Target, an archaeal metallo-beta-lactamase domain-containing protein: MKASITILVDNRTKLNNIRTEWGLSIHINTADFNILFDTGPSWKSLYENAQNLGIDLSEIDFIVISHWHRDHSGALSNLINFLESKGKEFKVIVPPTSFSYPWMIEARTPFTFSDNILTTGTLPEIIPEQSLILRSRQGPMVLVGCSHPGLDRILERVCSITGSKNIFAVIGGYHIGLAEARFVKEIFEKFNVSMVGPCHCTSDDAIEFLKKAFGNRFIEIYTGKRLDIELA

Starting binder, a nanobody (VHH): QVQLQESGGGLVQAGGSLRLSCAASGSILSGGRMTWYRQAPGKQREWVATMKRSGTTYYASSVEGRFTLSRDNAKNTVYLQMNSLKPEDTAVYYCNLLRLLERYWGQGTQVTVSS

Folding the sequences together gives this model.
Amino acid sequence: MKASITILVDNRTKLNNIRTEWGLSIHINTADFNILFDTGPSWKSLYENAQNLGIDLSEIDFIVISHWHRDHSGALSNLINFLESKGKEFKVIVPPTSFSYPWMIEARTPFTFSDNILTTGTLPEIIPEQSLILRSRQGPMVLVGCSHPGLDRILERVCSITGSKNIFAVIGGYHIGLAEARFVKEIFEKFNVSMVGPCHCTSDDAIEFLKKAFGNRFIEIYTGKRLDIELA
Amino acid sequence: QVQLQESGGGLVQAGGSLRLSCAASGSILSGGRMTWYRQAPGKQREWVATMKRSGTTYYASSVEGRFTLSRDNAKNTVYLQMNSLKPEDTAVYYCNLLRLLERYWGQGTQVTVSS
Repeated sequence: MKASITILVDNRTKLNNIRTEWGLSIHINTADFNILFDTGPSWKSLYENAQNLGIDLSEIDFIVISHWHRDHSGALSNLINFLESKGKEFKVIVPPTSFSYPWMIEARTPFTFSDNILTTGTLPEIIPEQSLILRSRQGPMVLVGCSHPGLDRILERVCSITGSKNIFAVIGGYHIGLAEARFVKEIFEKFNVSMVGPCHCTSDDAIEFLKKAFGNRFIEIYTGKRLDIELA
Repeated sequence: QVQLQESGGGLVQAGGSLRLSCAASGSILSGGRMTWYRQAPGKQREWVATMKRSGTTYYASSVEGRFTLSRDNAKNTVYLQMNSLKPEDTAVYYCNLLRLLERYWGQGTQVTVSS
């Protein structure tokens, strides 16, 4: 089964007529599920970018919120209203919250969509955060929000859940500047990470460092980027 | 409880056509994804085609260009039009509804393509 991954919201783009904002939203399309990982900060960016990229938001089955910062969850209320107006059934998989709604699933432990698509569950930190795992034929692809718990803790959890001894790719916000980028390189070597895709809260100079350090293993991430993988 | 009923299977000569139907109880087709699978004797069940809630369709490479999905929402029914049939298309065809994480299966309908 193929998964198609589209970056709907990020700080950067290489495309004309695409909105950028500080935030992250990643769309995952498979034959079984449409999943939105984070919403970005605003409905305007999410909705208009989806329209311009040919992504039908009314097909979303699941929304995964990595953590409760506005740049990741800011369009959630608008998206819920949109889906409800279309009569769409959906669920929202969230880290700990004091709210309870019929569509909400609080995921303290890993949430499983299928054999190949699951969350890490919430890693406990000052800012609780969960990541999304796509099990590919080449190993797990990990989608991260901002990596507030630390990439080492996230990747340790991924390996524990999947039983994998390698990571195919890590895509998302690494929450680092240049000083931390050297440490991230060491973490990725420890976990045998094949592909590196930093964006969002990863500084421009950290991105440049990682691009040079990883060479052909570097994935350029920007709003409108599309990736295809074969699920395991 | 959701119930799916396949119909339209039978015996056909190679190069012929069949139209399979999958009727669902209630109006639940508009709320989920409808998929056709097939299973030949001694083989694993194989994905054939999927229609999303929006009406967007996807096909396995082995049937693309020969098979066509359509839907009648008033009849709560999905159709699989199978043209240019080959002996390799011989199988039991199952329809499946996926609503979030819930899967519903029909009983299957036999398609036999003779050479």

The site combines acidic target residues (D32, E59, D61, E89) with a group of phenylalanines (F33, F62, F90, F111, F113). The target's N29 to N34 stretch also offers backbone and side-chain hydrogen bond partners. The starting binder meets the site with R33 in CDR1, K52 to S54 in CDR2, and L98 to L101 plus R103 in CDR3.

Numbering runs sequentially along each chain and follows no antibody scheme. All the complexes here are computer models, so both the contacts and the binding outcomes are predicted rather than measured. Each variant is compared with the parent sequence, meaning the best design up to that point.

## Variant 1: R53→I + S54→N

R53→I + S54→N is predicted to weaken binding sharply. In the parent sequence, binder R53 hydrogen bonds to the backbone of target K86 and rests against K88, while binder S54 hydrogen bonds to target E59 through its side chain and backbone. Isoleucine has no side-chain donor, and asparagine places its polar group farther out than serine does. Either could matter, but the variant has no reliable modelled pose to check. Neither edit is kept.

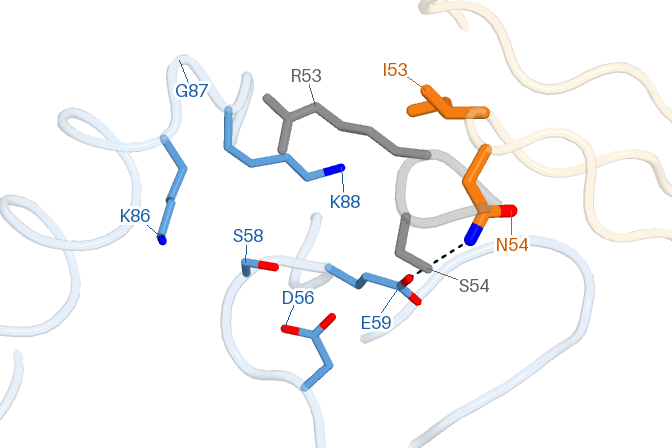
Binder edits R53→I + S54→N near target E59, K86 and K88, with old side chains in gray, new ones in orange and target residues in blue. Dashes in these pictures mark polar contacts in a single prediction; the text counts only contacts that most of the models share.

## Variant 2: R33→L + L100→Q

With R33→L + L100→Q, predicted binding is much weaker, and the pair is dropped. Binder R33 hydrogen bonds to target N34 and the backbone of T30, A31 and D32, and forms a salt bridge with D61. Leucine can make none of these bonds. Meanwhile, glutamine puts a polar amide where binder L100 lies against target F62 and F90. The new contacts are uncertain, and the loss cannot be assigned to one edit.

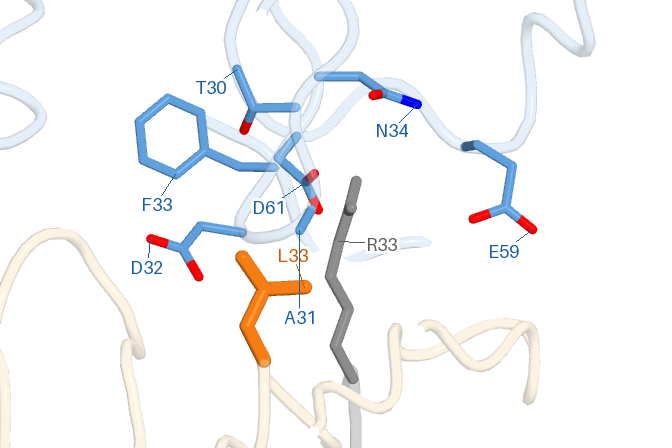
Binder R33→L beside target T30 to N34 and D61.

## Variant 3: L98→Y + R99→H

The CDR3 pair L98→Y + R99→H is predicted to weaken binding, so the parent sequence stays. Binder L98 sits against target D32 and F33, and binder R99 forms a salt bridge with target E89. Tyrosine needs more room than leucine, while histidine is shorter than arginine and mostly neutral. Both are plausible costs, though the model cannot place this variant with confidence.

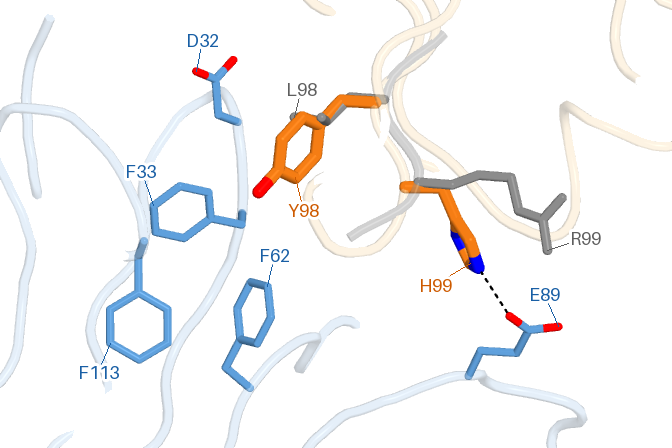
Binder L98→Y + R99→H with target D32, F33 and E89.

## Variant 4: R99→W

On its own, R99→W is predicted to weaken binding greatly and is discarded. Tryptophan replaces a flexible, positive side chain with a bulky, neutral ring system that cannot form the salt bridge to target E89. No dependable pose emerges, so the cause could be the lost charge, the added bulk or both.

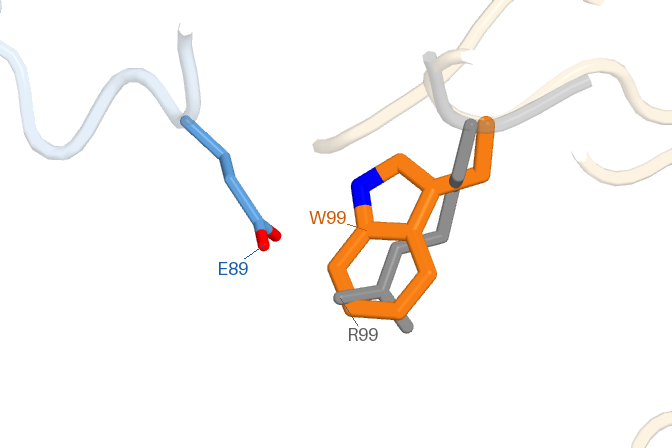
Binder R99→W next to target E89.

## Variant 5: R33→K + S54→L

Much weaker binding is predicted for R33→K + S54→L, and neither edit carries forward. Lysine keeps the charge that binder R33 presents to target D61, but lacks arginine's broad hydrogen-bonding head. Leucine at binder position 54 removes the hydroxyl that bonds to target E59 and puts a hydrophobic group near that acid. The two effects cannot be separated, and the variant's placement is unresolved.

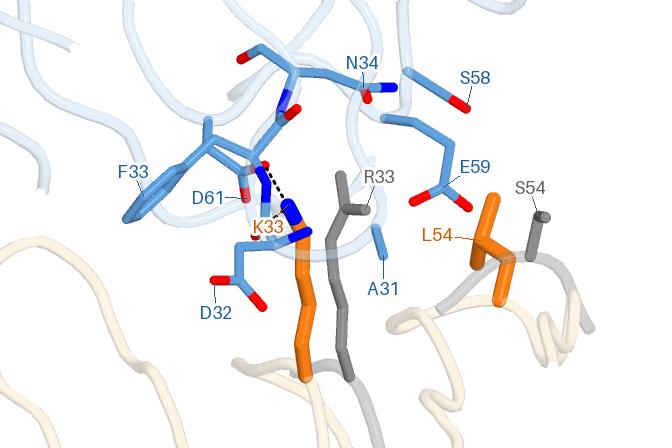
Binder R33→K + S54→L among target D32, N34, E59 and D61.

## Variant 6: Y58→R + L98→I

Y58→R + L98→I is predicted to weaken binding substantially and is set aside. Binder Y58 only grazes target N29 in the parent sequence, while binder L98 contacts target D32 and F33. The edits trade an aromatic ring for a charge and move a side-chain branch closer to the backbone. With no trustworthy new pose, these modest contacts do not explain so large a loss.

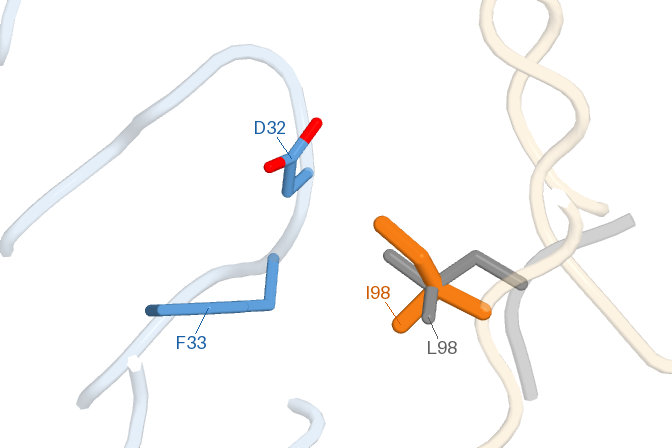
Binder L98→I beside target D32 and F33.

## Variant 7: K52→N + S54→T

For K52→N + S54→T, the prediction is far weaker binding, leaving the parent sequence unchanged. Binder K52 hydrogen bonds to target N29 and N34 and lies along E59. Asparagine may be too short to reach the same partners, and it carries no charge. Threonine keeps the hydroxyl of binder S54 but adds a methyl group near target E59. Either explanation is tentative, because the model settles on no clear arrangement.

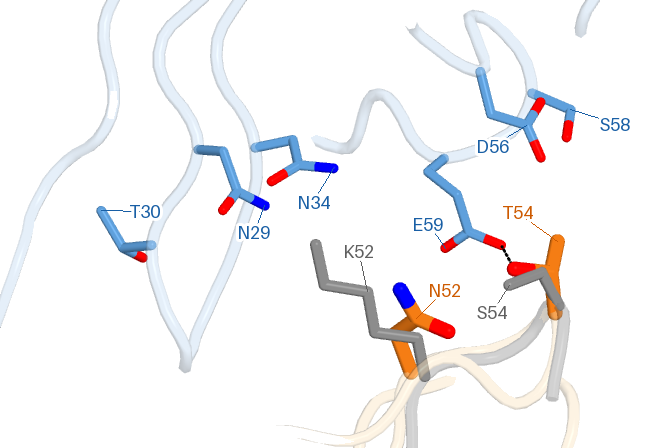
Binder K52→N + S54→T with target N29, N34 and E59.

## Variant 8: G32→Y + R33→T

G32→Y + R33→T is predicted to strengthen binding, and this variant becomes the parent sequence. Binder position 32 has no steady target contact as either glycine or tyrosine. Binder T33 only brushes target A31 and D32, giving up arginine's hydrogen bonds and its salt bridge to D61.

Contacts shift elsewhere too. Binder W47, in the framework, now meets target M1. Binder K52 leaves target E59, touches A31 and hydrogen bonds to the T30 backbone. The hydrogen bond from binder R53 to target K86 disappears, as does the one from the binder's S54 backbone to target E59. A smaller residue at 33 may let the binder settle differently, or replacing glycine may stiffen CDR1, but neither edit can be credited alone.

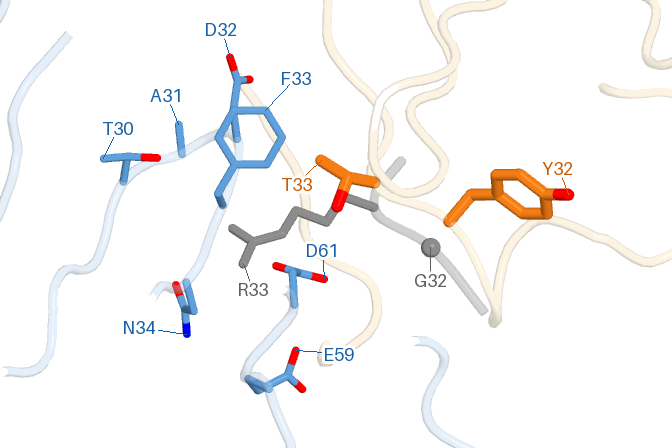
Binder G32→Y + R33→T near target T30 to N34 and D61.

## Variant 9: S54→K + R103→Q

Predicted binding weakens steeply with S54→K + R103→Q, which is not kept. Binder S54 now has only a glancing contact with target E59, whereas binder R103 forms a salt bridge with target D32. Glutamine removes that charge pairing, and a lysine near E59 evidently does not rescue the combination. The lysine could also carry its own cost, which the uncertain pose leaves open.

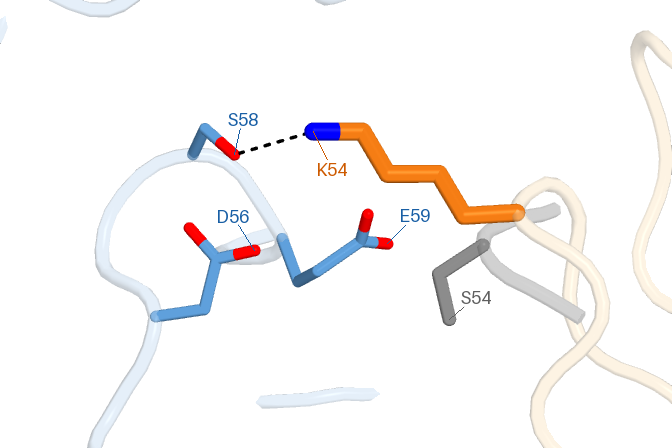
Binder S54→K near target D56, S58 and E59.

## Variant 10: K52→M

K52→M is predicted to weaken binding severely, so lysine stays. In the parent sequence, binder K52 hydrogen bonds to target N29, N34 and the T30 backbone, and touches A31. Methionine is similarly long and flexible but has no charged amino group. Although the variant cannot be positioned reliably, this single edit suggests that the polar tip matters and that filling the space is insufficient.

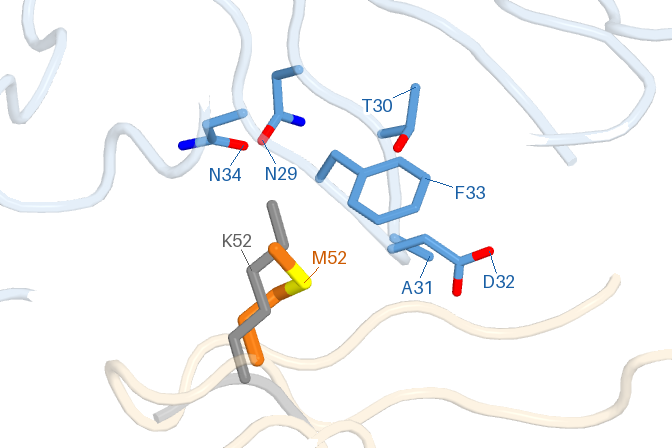
Binder K52→M, laid onto the pose of the parent sequence, with target N29 to N34.

## Variant 11: R103→N

R103→N gives much weaker predicted binding and is dropped. Asparagine is short and neutral, so it cannot reproduce the salt bridge from binder R103 to target D32. Its own contacts are undetermined, but with no second edit involved, that lost pairing is a likely cause.

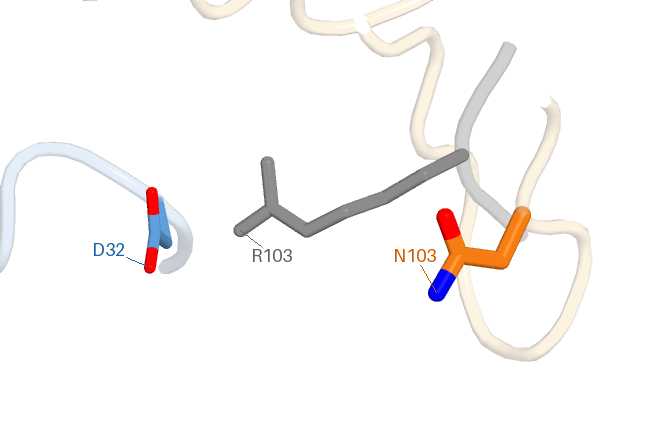
Binder R103→N beside target D32.

## Variant 12: L100→M

Stronger binding is predicted for L100→M, which joins the parent sequence. Just before the edit, binder L100 contacts target F62, E89 and K91. Methionine keeps these and also reaches target D61 and F90, as leucine did in the starting complex. Its unbranched, flexible chain may follow this partly aromatic surface more closely while staying hydrophobic. The gain comes even though binder K52 loses its hydrogen bond to target N29.

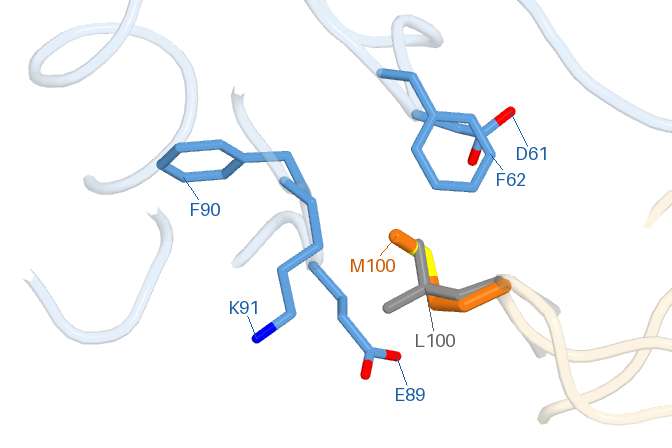
Binder L100→M with target D61, F62, E89, F90 and K91.

## Variant 13: R103→L

R103→L is predicted to weaken binding and is not carried forward. The salt bridge to target D32 disappears, and binder L103 finds no lasting contact in its place. A hydrophobic side chain appears to have little to offer opposite this carboxylate.

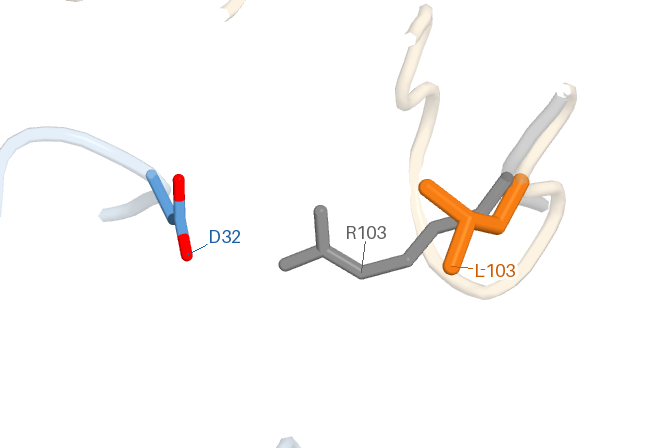
Binder R103→L with target D32.

## Variant 14: L98→Y

Tried alone, L98→Y weakens predicted binding, so leucine is retained. Binder L98 touches target D32, and tyrosine extends that contact to F33. Elsewhere, binder T33 gains contact with target D32, binder Y37 meets target M1, and binder K52 recovers its hydrogen bond to target N29. Binder Y58, however, loses contact with target A31. The larger ring may nudge the binder into a less favorable position, but the contacts do not clearly explain the result.

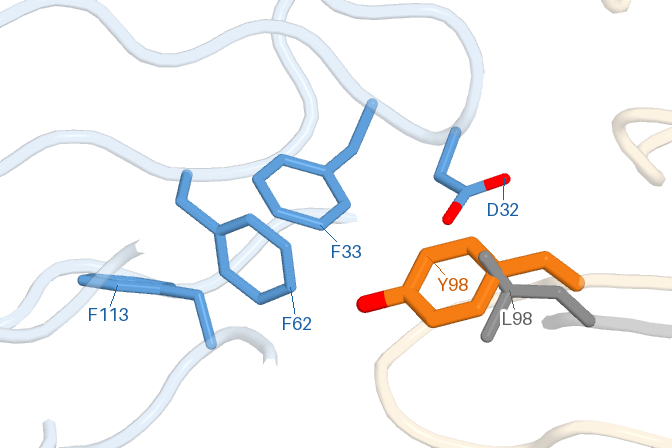
Binder L98→Y near target D32, F33, F62 and F113.

## Variant 15: R103→F

With R103→F, binding is predicted to weaken greatly, and the edit is discarded. Binder F103 loses the salt bridge to target D32 and makes no stable contact of its own. A hydrogen bond returns between binder S54 and target E59 but apparently cannot compensate. The result again points to a need for charge at 103, though the contacts do not show why phenylalanine fares worse than leucine.

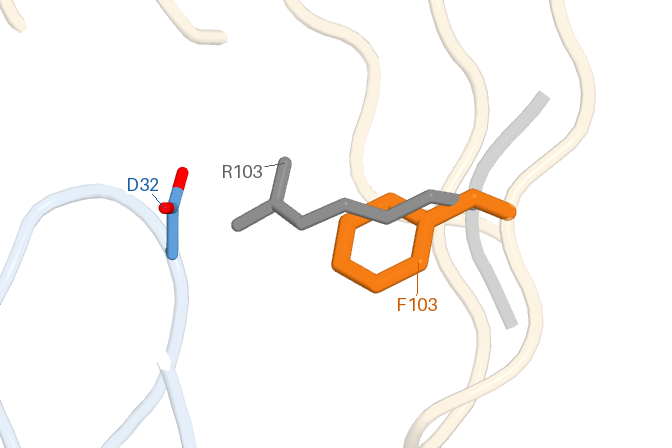
Binder R103→F next to target D32.

## Variant 16: K52→R

K52→R is predicted to strengthen binding and enters the parent sequence. Like lysine, binder R52 hydrogen bonds to target N34 and the T30 backbone. It exchanges contact with target A31 for D32 and F33, and adds salt bridges to E59 and D61. Arginine's longer reach and broad guanidinium group probably let it keep the hydrogen bonds while engaging the acids. That reading also fits the predicted losses in the variants with neutral asparagine or methionine here.

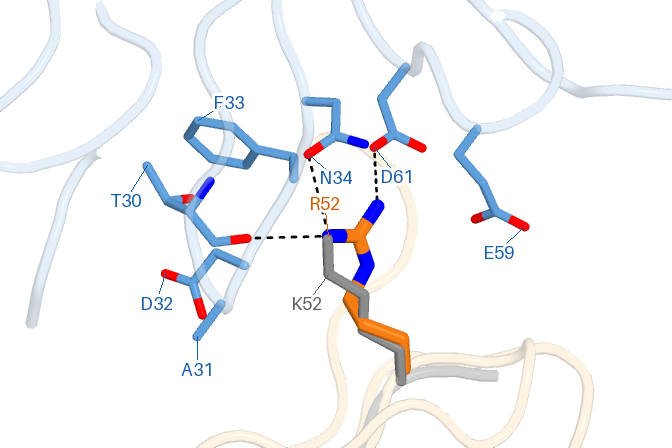
Binder K52→R among target T30 to N34, E59 and D61.

## Variant 17: Y58→I

The prediction for Y58→I is far weaker binding, so tyrosine stays. In this parent sequence, binder Y58 hydrogen bonds to target N29 and rests against A31. Isoleucine preserves the A31 contact but cannot make the hydrogen bond, and binder R52 also loses its contact with target D32. Tyrosine's ring and hydroxyl may together help hold CDR2 in position.

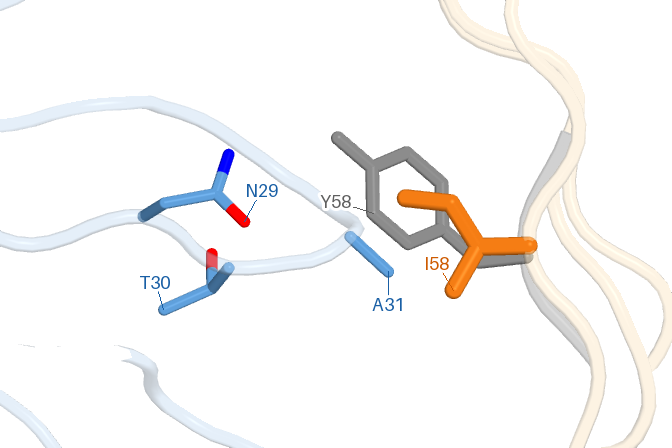
Binder Y58→I beside target N29, T30 and A31.

## The resulting design

The best design is variant 16, which carries G32→Y + R33→T + K52→R + L100→M. It is predicted to bind much more strongly than the starting nanobody, and its interface is modelled with confidence.

Final binder: QVQLQESGGGLVQAGGSLRLSCAASGSILSGYTMTWYRQAPGKQREWVATMRRSGTTYYASSVEGRFTLSRDNAKNTVYLQMNSLKPEDTAVYYCNLLRMLERYWGQGTQVTVSS

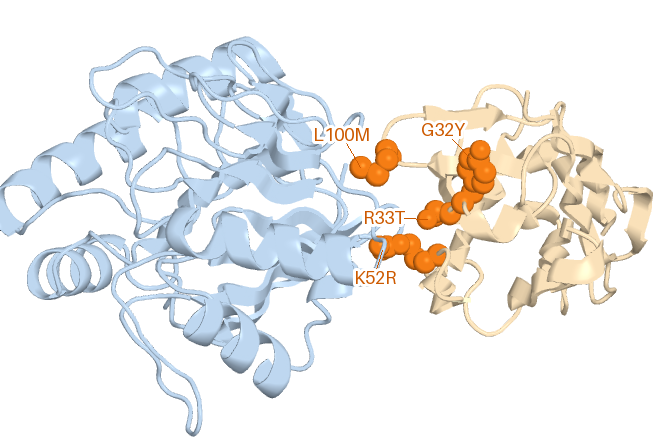
The whole final complex, with the target in pale blue, the binder in pale orange and the side chains that differ from the start as orange spheres.

## What this target wants from a binder

The predictions favor long, positive side chains facing the target's acids. Binder R52 pairs with target E59 and D61 while hydrogen bonding to T30 and N34, binder R99 pairs with target E89, and binder R103 with target D32. Binder R53 also reaches target D61 in the final model, although it sits near the like charge of target K88 and is never edited alone.

On the aromatic surface, the models favor a flexible hydrophobic residue at binder position 100, where methionine lies against target F62 and F90. Binder L101, which is never varied, covers target F62 and F111. Leucine is preferred to tyrosine at binder position 98. Around target A31, binder W47, T50 and Y58 supply the contacts, with tyrosine favored over isoleucine at 58, probably because it also bonds to target N29.

The predictions argue against neutral replacements at binder positions 52, 99 and 103, extra bulk at 98, and loss of the tyrosine at 58. They also caution against judging a design by how many contacts it makes: L98→Y adds contacts yet weakens predicted binding, while the well-connected binder R33 is favorably replaced by threonine when G32→Y accompanies it.